# Substitutions in a minibinder against a DinB-like domain-containing protein

The target was a DinB-like domain-containing protein from Flavobacteriaceae.

Target sequence: MEYTFDICLKNRHLLERFIKSHTLEELNKIPDGFNNNIIWNIGHSIATQQLLTYGLSGLTPSVSMEFINSYKKGTKPERDVTQEEVCLMHEMLFDTLKTLQRDYKAGIFKDFKEYTLSTTGGTLSKVEHGLDFNNFHEGLHLGCIIQLSKLVKD

Starting binder sequence: SNNPIYLYYKVQLLRAKSQAEREFVLERFLDFIKEPMDEKSPAAKSLIREFLALFKQVVKEAAAAQ

Co-folded model of the target and the binder:
């Protein structure tokens, strides 16, 4: 799993670059024809990793349930996030991954609920499958962020 | 408190398994407040006060469980 965690870390650094290169207004902007923004896609990447690992293992996530409920599948921005919230999410990009890797090495992910993905039809039956799918999912949302960035910088 | 900063660090505090880890979480919370917030603002002071109260309660409960 070391390579899987390395890919995730590299993606988190790419997400960090978008935080560092955009203003608060740009991060919150919902362009015409879109239902979300750059900062929502970043939060969604963090929240979905928690659900695919801790959630499907019946464990309490390492972020608040309020954060999960704000960014999980089916949500959208209901208000602008503050600069303080962006700074927190910047911290969370790396802190959640470090915690997840430590917890994985400690072997806490013992009971995993089998889950069939609505997108691919693939079945997740252990946390390693959740970790692998998470890298694909974060890549999809990085692609969304790249397109949103072009529109808000225009 | 429904403040996202408080809620995130509350989770880190409750997950900590030793007093050393709890003290490290408190240090991280206080350092975070100083960076993005004016620590003297009413909002920051309220968050600090509330988190210190939580910290003291968690330490007390951990000691009683021994």
């Amino acid at each position: 799993m070391e390579y899987t965690f390395d890919i995730c870390l590299k993606n988190r650094h790419l997400l960090e670059r978008f935080i560092k290169s955009h203003t608060l207004e740009e991060l919150n902007k919902i362009p015409d024809g879109f239902n979300n923004n750059i900062i929502w896609n970043i939060g969604h990447s963090i929240a979905t990793q928690q659900l695919l690992t801790y959630g499907l293992s019946g464990l309490t996530p390492s972020v608040s349930m309020e954060f999960i409920n704000s960014y999980k599948k089916g949500t959208k921005p209901e208000r602008d996030v503050t600069q303080e919230e962006v700074c927190l999410m910047h911290e969370m990009l790396f802190d959640t991954l470090k915690t997840l890797q430590r917890d994985y090495k400690a072997g806490i992910f013992k009971d995993f609920k089998e889950y069939t993905l609505s997108t691919t039809g693939g079945t997740l039956s252990k946390v390693e499958h959740g970790l692998d799918f998470n890298n694909f999912h974060e890549g999809l949302h990085l692609g969304c962020i790249i397109q949103l960035s072009k529109l808000v910088k225009d | 408190s429904n403040n996202p900063i408080y809620l995130y660090y509350k989770v880190q505090l409750l997950r900590a398994k030793s007093q050393a880890e709890r003290e490290f979480v408190l240090e991280r919370f206080l350092d975070f407040i100083k960076e993005p917030m004016d620590e003297k603002s009413p909002a920051a002071k309220s968050l600090i006060r509330e988190f210190l109260a939580l910290f003291k309660q968690v330490v007390k409960e951990a000691a009683a469980a021994q």

All structures and binding outcomes here were predicted by computer, not measured.

## Y8F and Q12W

In binder helix 1, Y8 packed against target V63, L88 and M92 and hydrogen-bonded to D95, while Q12 hydrogen-bonded to the target's S62 backbone. The mutant was predicted to bind worse than the starting baseline. It docked differently, with F8 on target F136 and W12 on T120. Losing the tyrosine hydroxyl and glutamine amide may have removed the anchors that specified the original site.

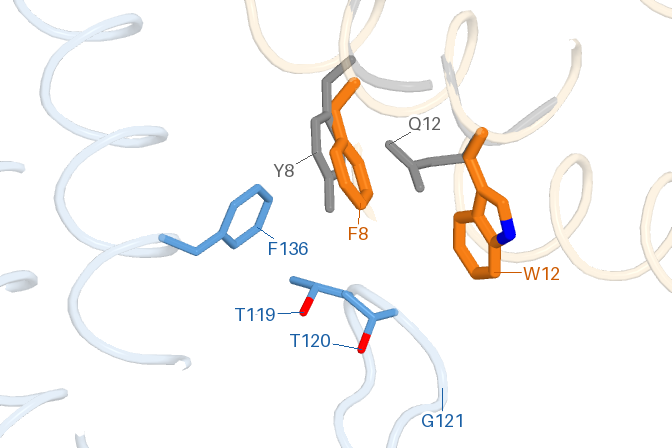
Y8F and Q12W (old side chains gray, new orange) near target T120 and F136 (blue), with the old binder overlaid on the new pose. Here and below, any dashes link polar atoms that lie close in one sampled model; only those that persist from model to model count as bonds in the text.

## I5L, L7D and F32M

Binder I5 grazed target E84 and L88, L7 lay against E66, and F32, in helix 2, packed on C87 and L88. The modelled interaction got much weaker, and no reliable pose emerged. An aspartate beside E66 could be repulsive, and methionine lacks the flat ring of F32, but neither effect was isolated.

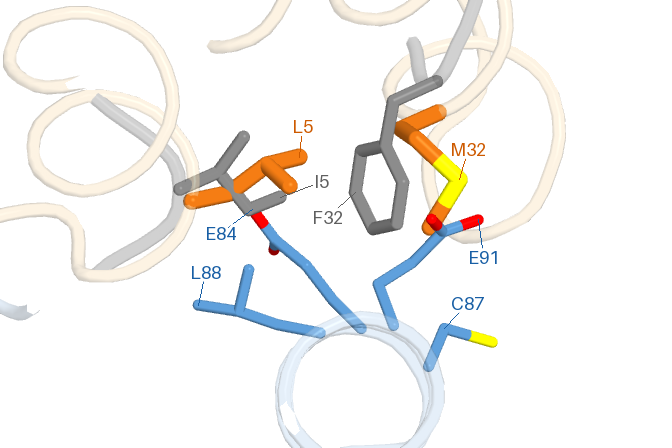
F32M and I5L with target E84, C87, L88 and E91.

## Q12N and P36N

Binder Q12 held the target's S62 backbone, and P36, ending helix 2, rested on target C87. This pair was predicted to be strongly deleterious, leaving the placement uncertain. Asparagine keeps glutamine's amide but is a carbon shorter, so N12 may have fallen short of S62.

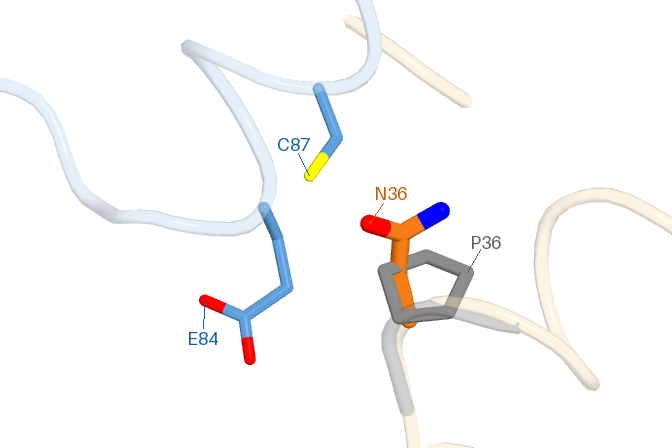
P36N by target E84 and C87, overlaid on the baseline pose.

## L7K and Y9I

Binder L7 contacted target E66, while Y9 only brushed L88 and E91. The mutant badly underperformed in silico and had no dependable docking. Lysine beside a glutamate looks complementary, but losing leucine's packing or the neighboring aromatic ring may have mattered more.

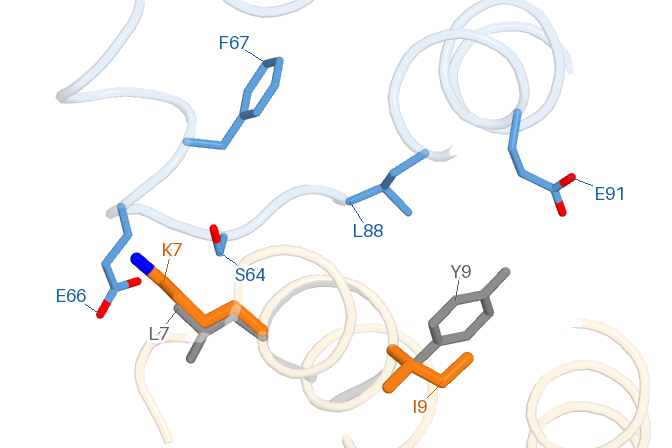
Y9I and L7K near target E66, L88 and E91, overlaid on the baseline pose.

## Q12L and P36E

These substitutions replaced the binder residues touching the target's S62 backbone and C87, respectively. A weaker binder was expected, and its position was unresolved. Leucine's side chain cannot hydrogen-bond, and E36 would bring negative charge near target E84, so either could have contributed.

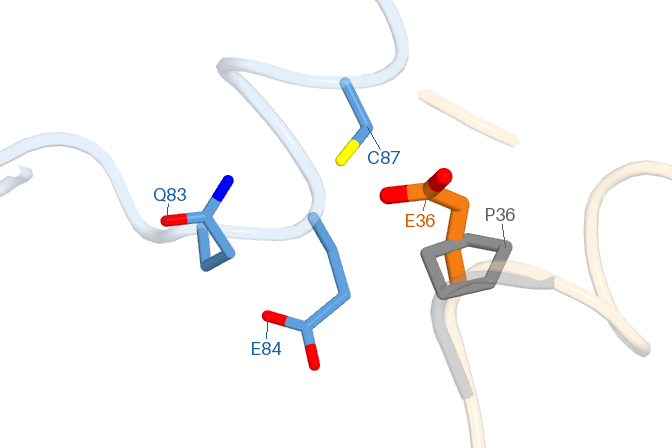
P36E near target Q83, E84 and C87, overlaid on the baseline pose.

## I5F, Y9I and R15K

Binder I5 and Y9 made marginal contacts around target L88. R15 hydrogen-bonded to the target's T60 backbone, packed on S62 and formed a salt bridge with D103. Predicted binding fell sharply, with no trustworthy pose. Lysine preserves the charge but perhaps could not bridge those partners as arginine's broad guanidinium group did, though the other substitutions clouded the picture.

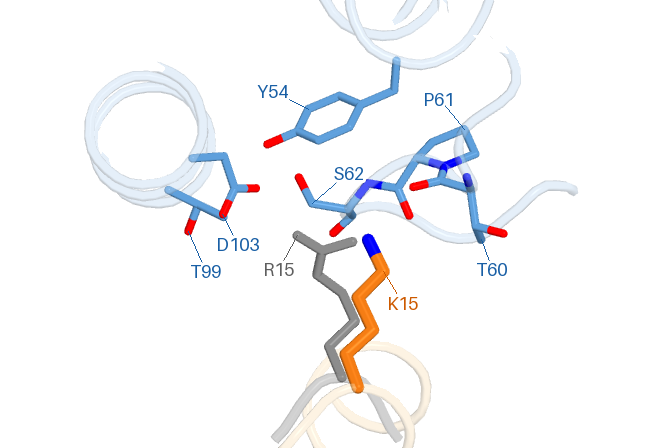
R15K among target T60, S62 and D103, overlaid on the baseline pose.

## P4L, L7M and F32Y

Binder P4 sat on target E85, L7 on E66, and F32 on C87 and L88. The combination was predicted to be deleterious. With no convincing pose, the cause stayed unclear, although the added hydroxyl at 32 or altered packing at the start of helix 1 could have spoiled the fit.

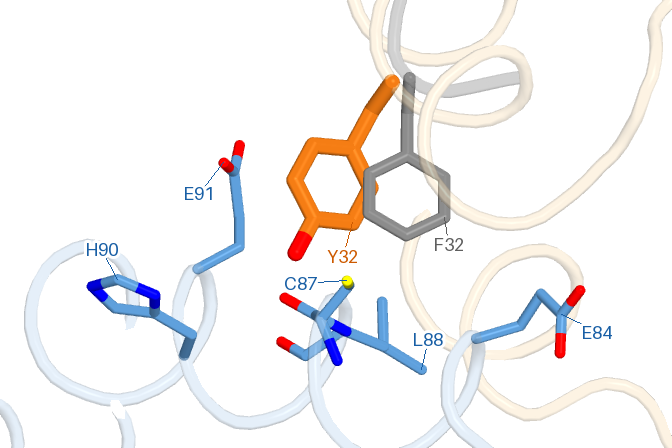
F32Y near target C87, L88 and E91, overlaid on the baseline pose.

## D31S and K56R

Neither binder D31, in helix 2, nor K56, in helix 3, touched the target consistently. The mutant outperformed the baseline in silico and replaced it. The new residues also stayed off the target, but binder F32 gained packing against target E91. Removing a negative charge near an acidic surface may have helped indirectly, though K56R could not be ruled out.

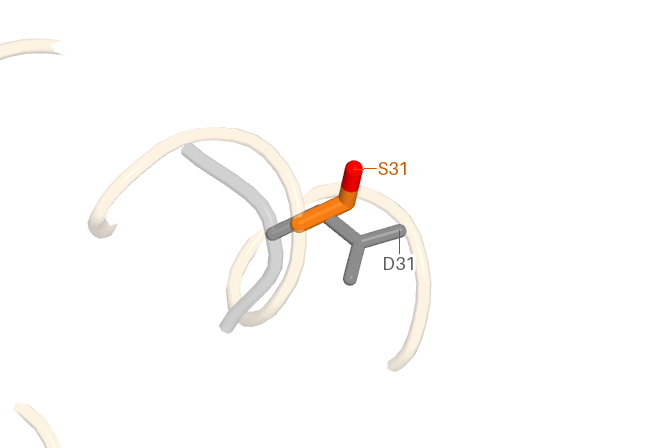
D31S, with no target residue close enough to draw.

## Q12N and P36N on the D31S/K56R baseline

Here binder Q12 still bonded to the target's S62 backbone, and P36 touched target E84 as well as C87. The mutant was again predicted to bind far worse, without a settled pose. The new background evidently did not offset the pair's cost, possibly a lost hydrogen bond at 12.

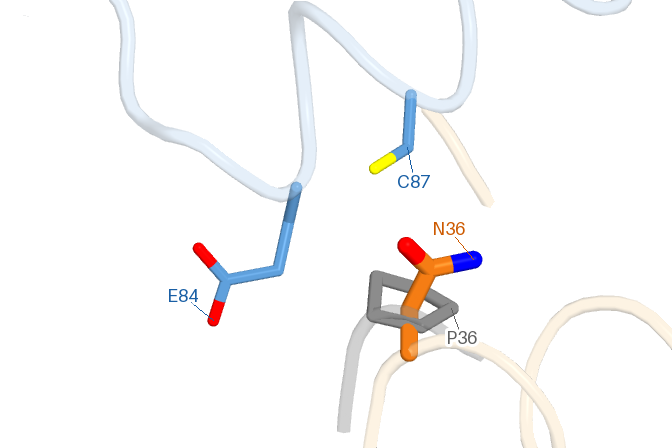
P36N beside target E84 and C87, overlaid on the baseline pose.

## R15K, S31D and I48E

Binder R15 engaged target T60, S62 and D103, whereas S31 and helix 3's I48 had no stable target contacts. The modelled interaction weakened greatly, and the docking became unreliable. Besides losing arginine, this mutant reversed D31S and put a charge in place of a hydrophobic residue that might support the binder's fold.

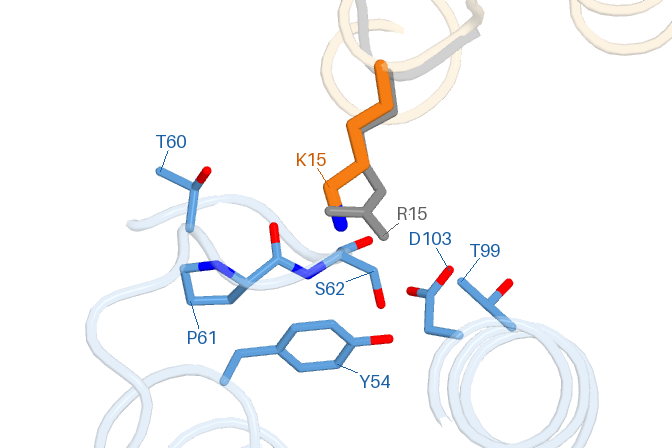
R15K near target T60, S62 and D103, overlaid on the baseline pose.

## K34S, E39L and E50D

Binder K34 (helix 2), E39 (the following loop) and E50 (helix 3) all lacked persistent target contacts. The result was expected to be a much weaker binder. The replacements made none either, and binder F32 lost its packing on target E91. That hardly explained so large a drop, though serine and aspartate are poorer helix formers than the residues they replaced.

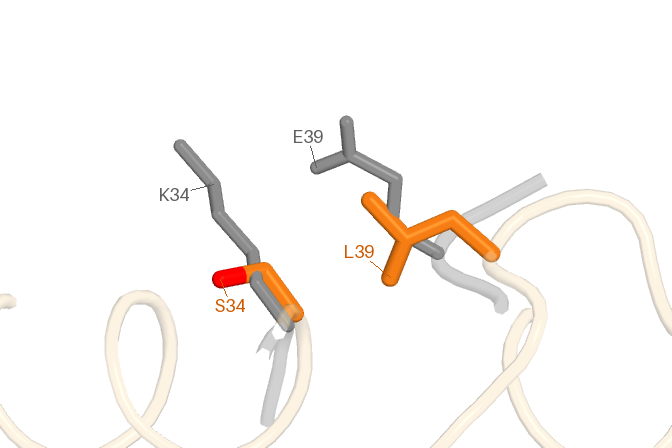
K34S and E39L, with no target residue within drawing range.

## E23D and E35R

Binder E23 and E35, both in helix 2, had no lasting contact with the target. The pair was predicted to be beneficial and was carried forward. R35 formed a salt bridge with target E91, binder R28 lost its own bridge to that residue, and D23 remained unengaged. Charge reversal beside a glutamate was the likelier explanation, although E35R was never tested alone.

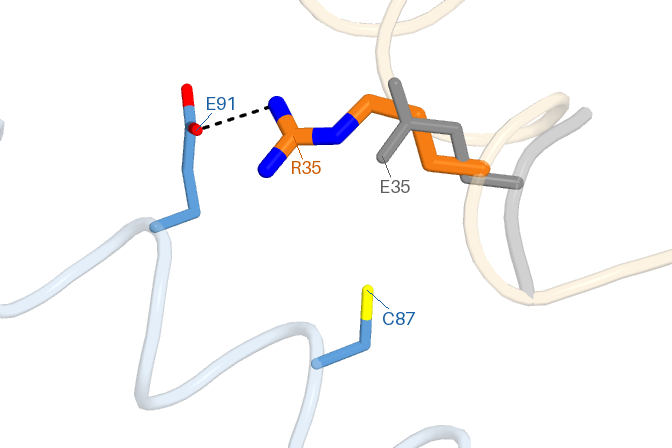
E35R with target C87 and E91.

## V11I and R15V

Binder V11 packed along target S62, V63 and S64, next to R15's contacts with T60, S62 and D103. The mutant was predicted to bind much worse and could not be placed with confidence. Valine cannot reproduce arginine's polar bonds, and the larger isoleucine may have crowded the target loop.

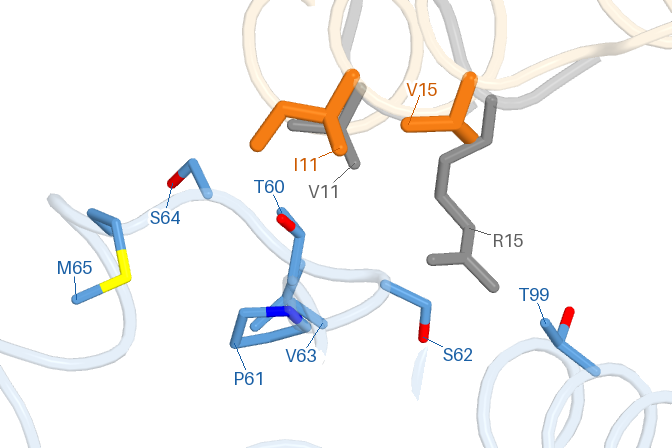
R15V and V11I along target T60 to M65, overlaid on the baseline pose.

## S18T and L52R

Binder S18, in a loop, and L52, in helix 3, had no regular target partners. The substitutions were predicted to be roughly neutral and were not kept. Neither new side chain engaged the target, which probably explained the indifference.

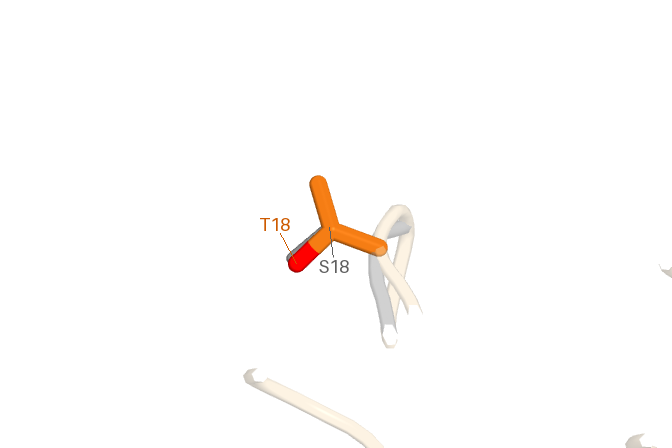
S18T, with no target residue near enough to show.

## I5R and F32Q

Binder I5 now packed on target L88, and F32 covered C87, L88 and E91. This mutant underperformed heavily in silico, yielding no credible pose. Both substitutions put polar groups against L88, presumably sacrificing hydrophobic packing despite the acidic residues nearby.

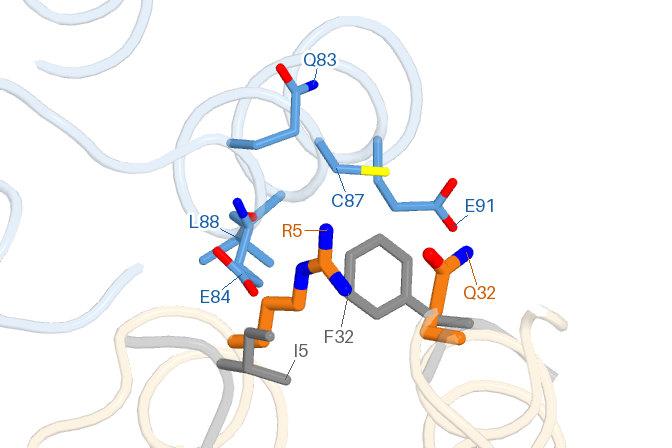
F32Q and I5R around target C87, L88 and E91, overlaid on the baseline pose.

## K17Q, P36N and K60A

Binder P36 touched target E84 and C87, while loop residue K17 and helix 3's K60 made no steady contact. The modelled interaction got stronger, and this became the baseline. N36 packed on C87, binder M37 regained contact with target E84, and Q17 and A60 stayed clear. Replacing proline may have relaxed the helix end, but no substitution could be credited individually. Tolerance of N36 here pointed to Q12N in the earlier losses, albeit on different backgrounds.

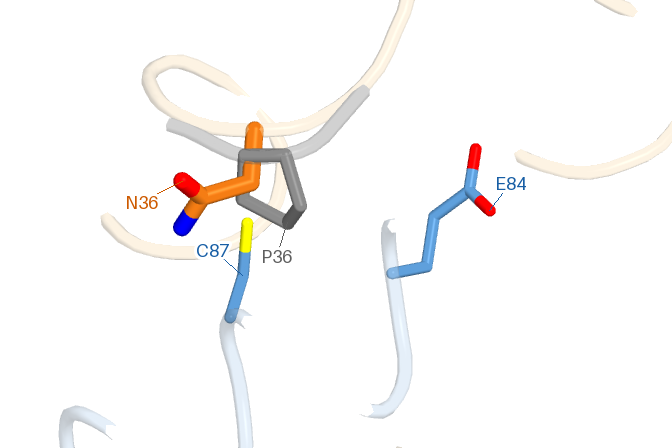
P36N with target E84 and C87.

## F32W, R35Q and N36R

Binder F32 packed on target C87 and L88, R35 paired with E91, and N36 touched C87. The mutant was expected to be a weaker binder and was dropped. W32 kept that packing, added E84 and hydrogen-bonded to E91, while R36 still touched C87. However, Q35 lost the salt bridge and binder M37 left target E84, which may have outweighed the tryptophan's gains.

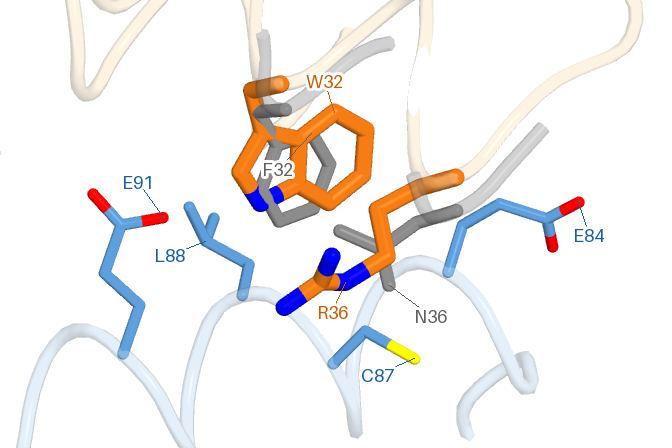
F32W and N36R with target E84, C87, L88 and E91.

## The final design and what the predictions favored

The best design combined K17Q, E23D, D31S, E35R, P36N, K56R and K60A. It was predicted to bind far better than the start, with a confidently modelled interface.

Final binder sequence: SNNPIYLYYKVQLLRAQSQAERDFVLERFLSFIKRNMDEKSPAAKSLIREFLALFRQVVAEAAAAQ

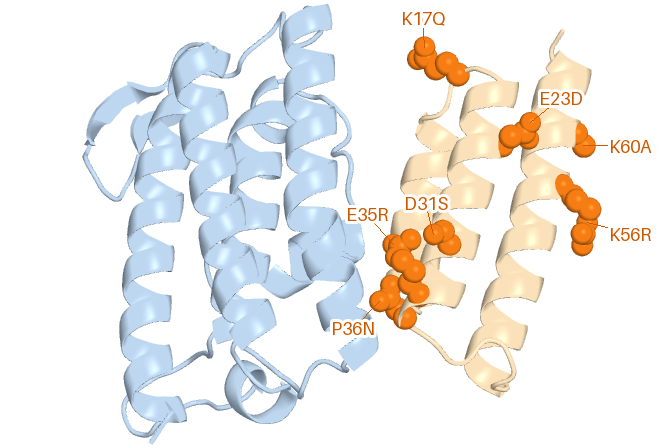
The final complex, with the target pale blue, the binder pale orange and substituted side chains as orange spheres.

The predictions favored preserving helix 1's contact face: tyrosine at 8 to pack on target V63, L88 and M92 and bond to D95, a compact valine at 11 against S62 to S64, glutamine at 12 to reach the S62 backbone, and arginine at 15 for T60 and D103. Binder P4 and L7 added packing on target E85 and E66.

On helix 2, they favored phenylalanine at 32 over target C87 and L88, with complementary charges along the helix: binder R28 to target D95, R35 to E91, and E21 to R102. Position 36 accepted asparagine against C87, with binder M37 resting on target E84.

Since substitutions always came in groups, the cautions were inferences. The predictions argued against shortening or stripping the polar groups at 8, 12 and 15, placing charges at 5 or 7, replacing F32, giving up R35, or assuming that positions away from the interface were free to change.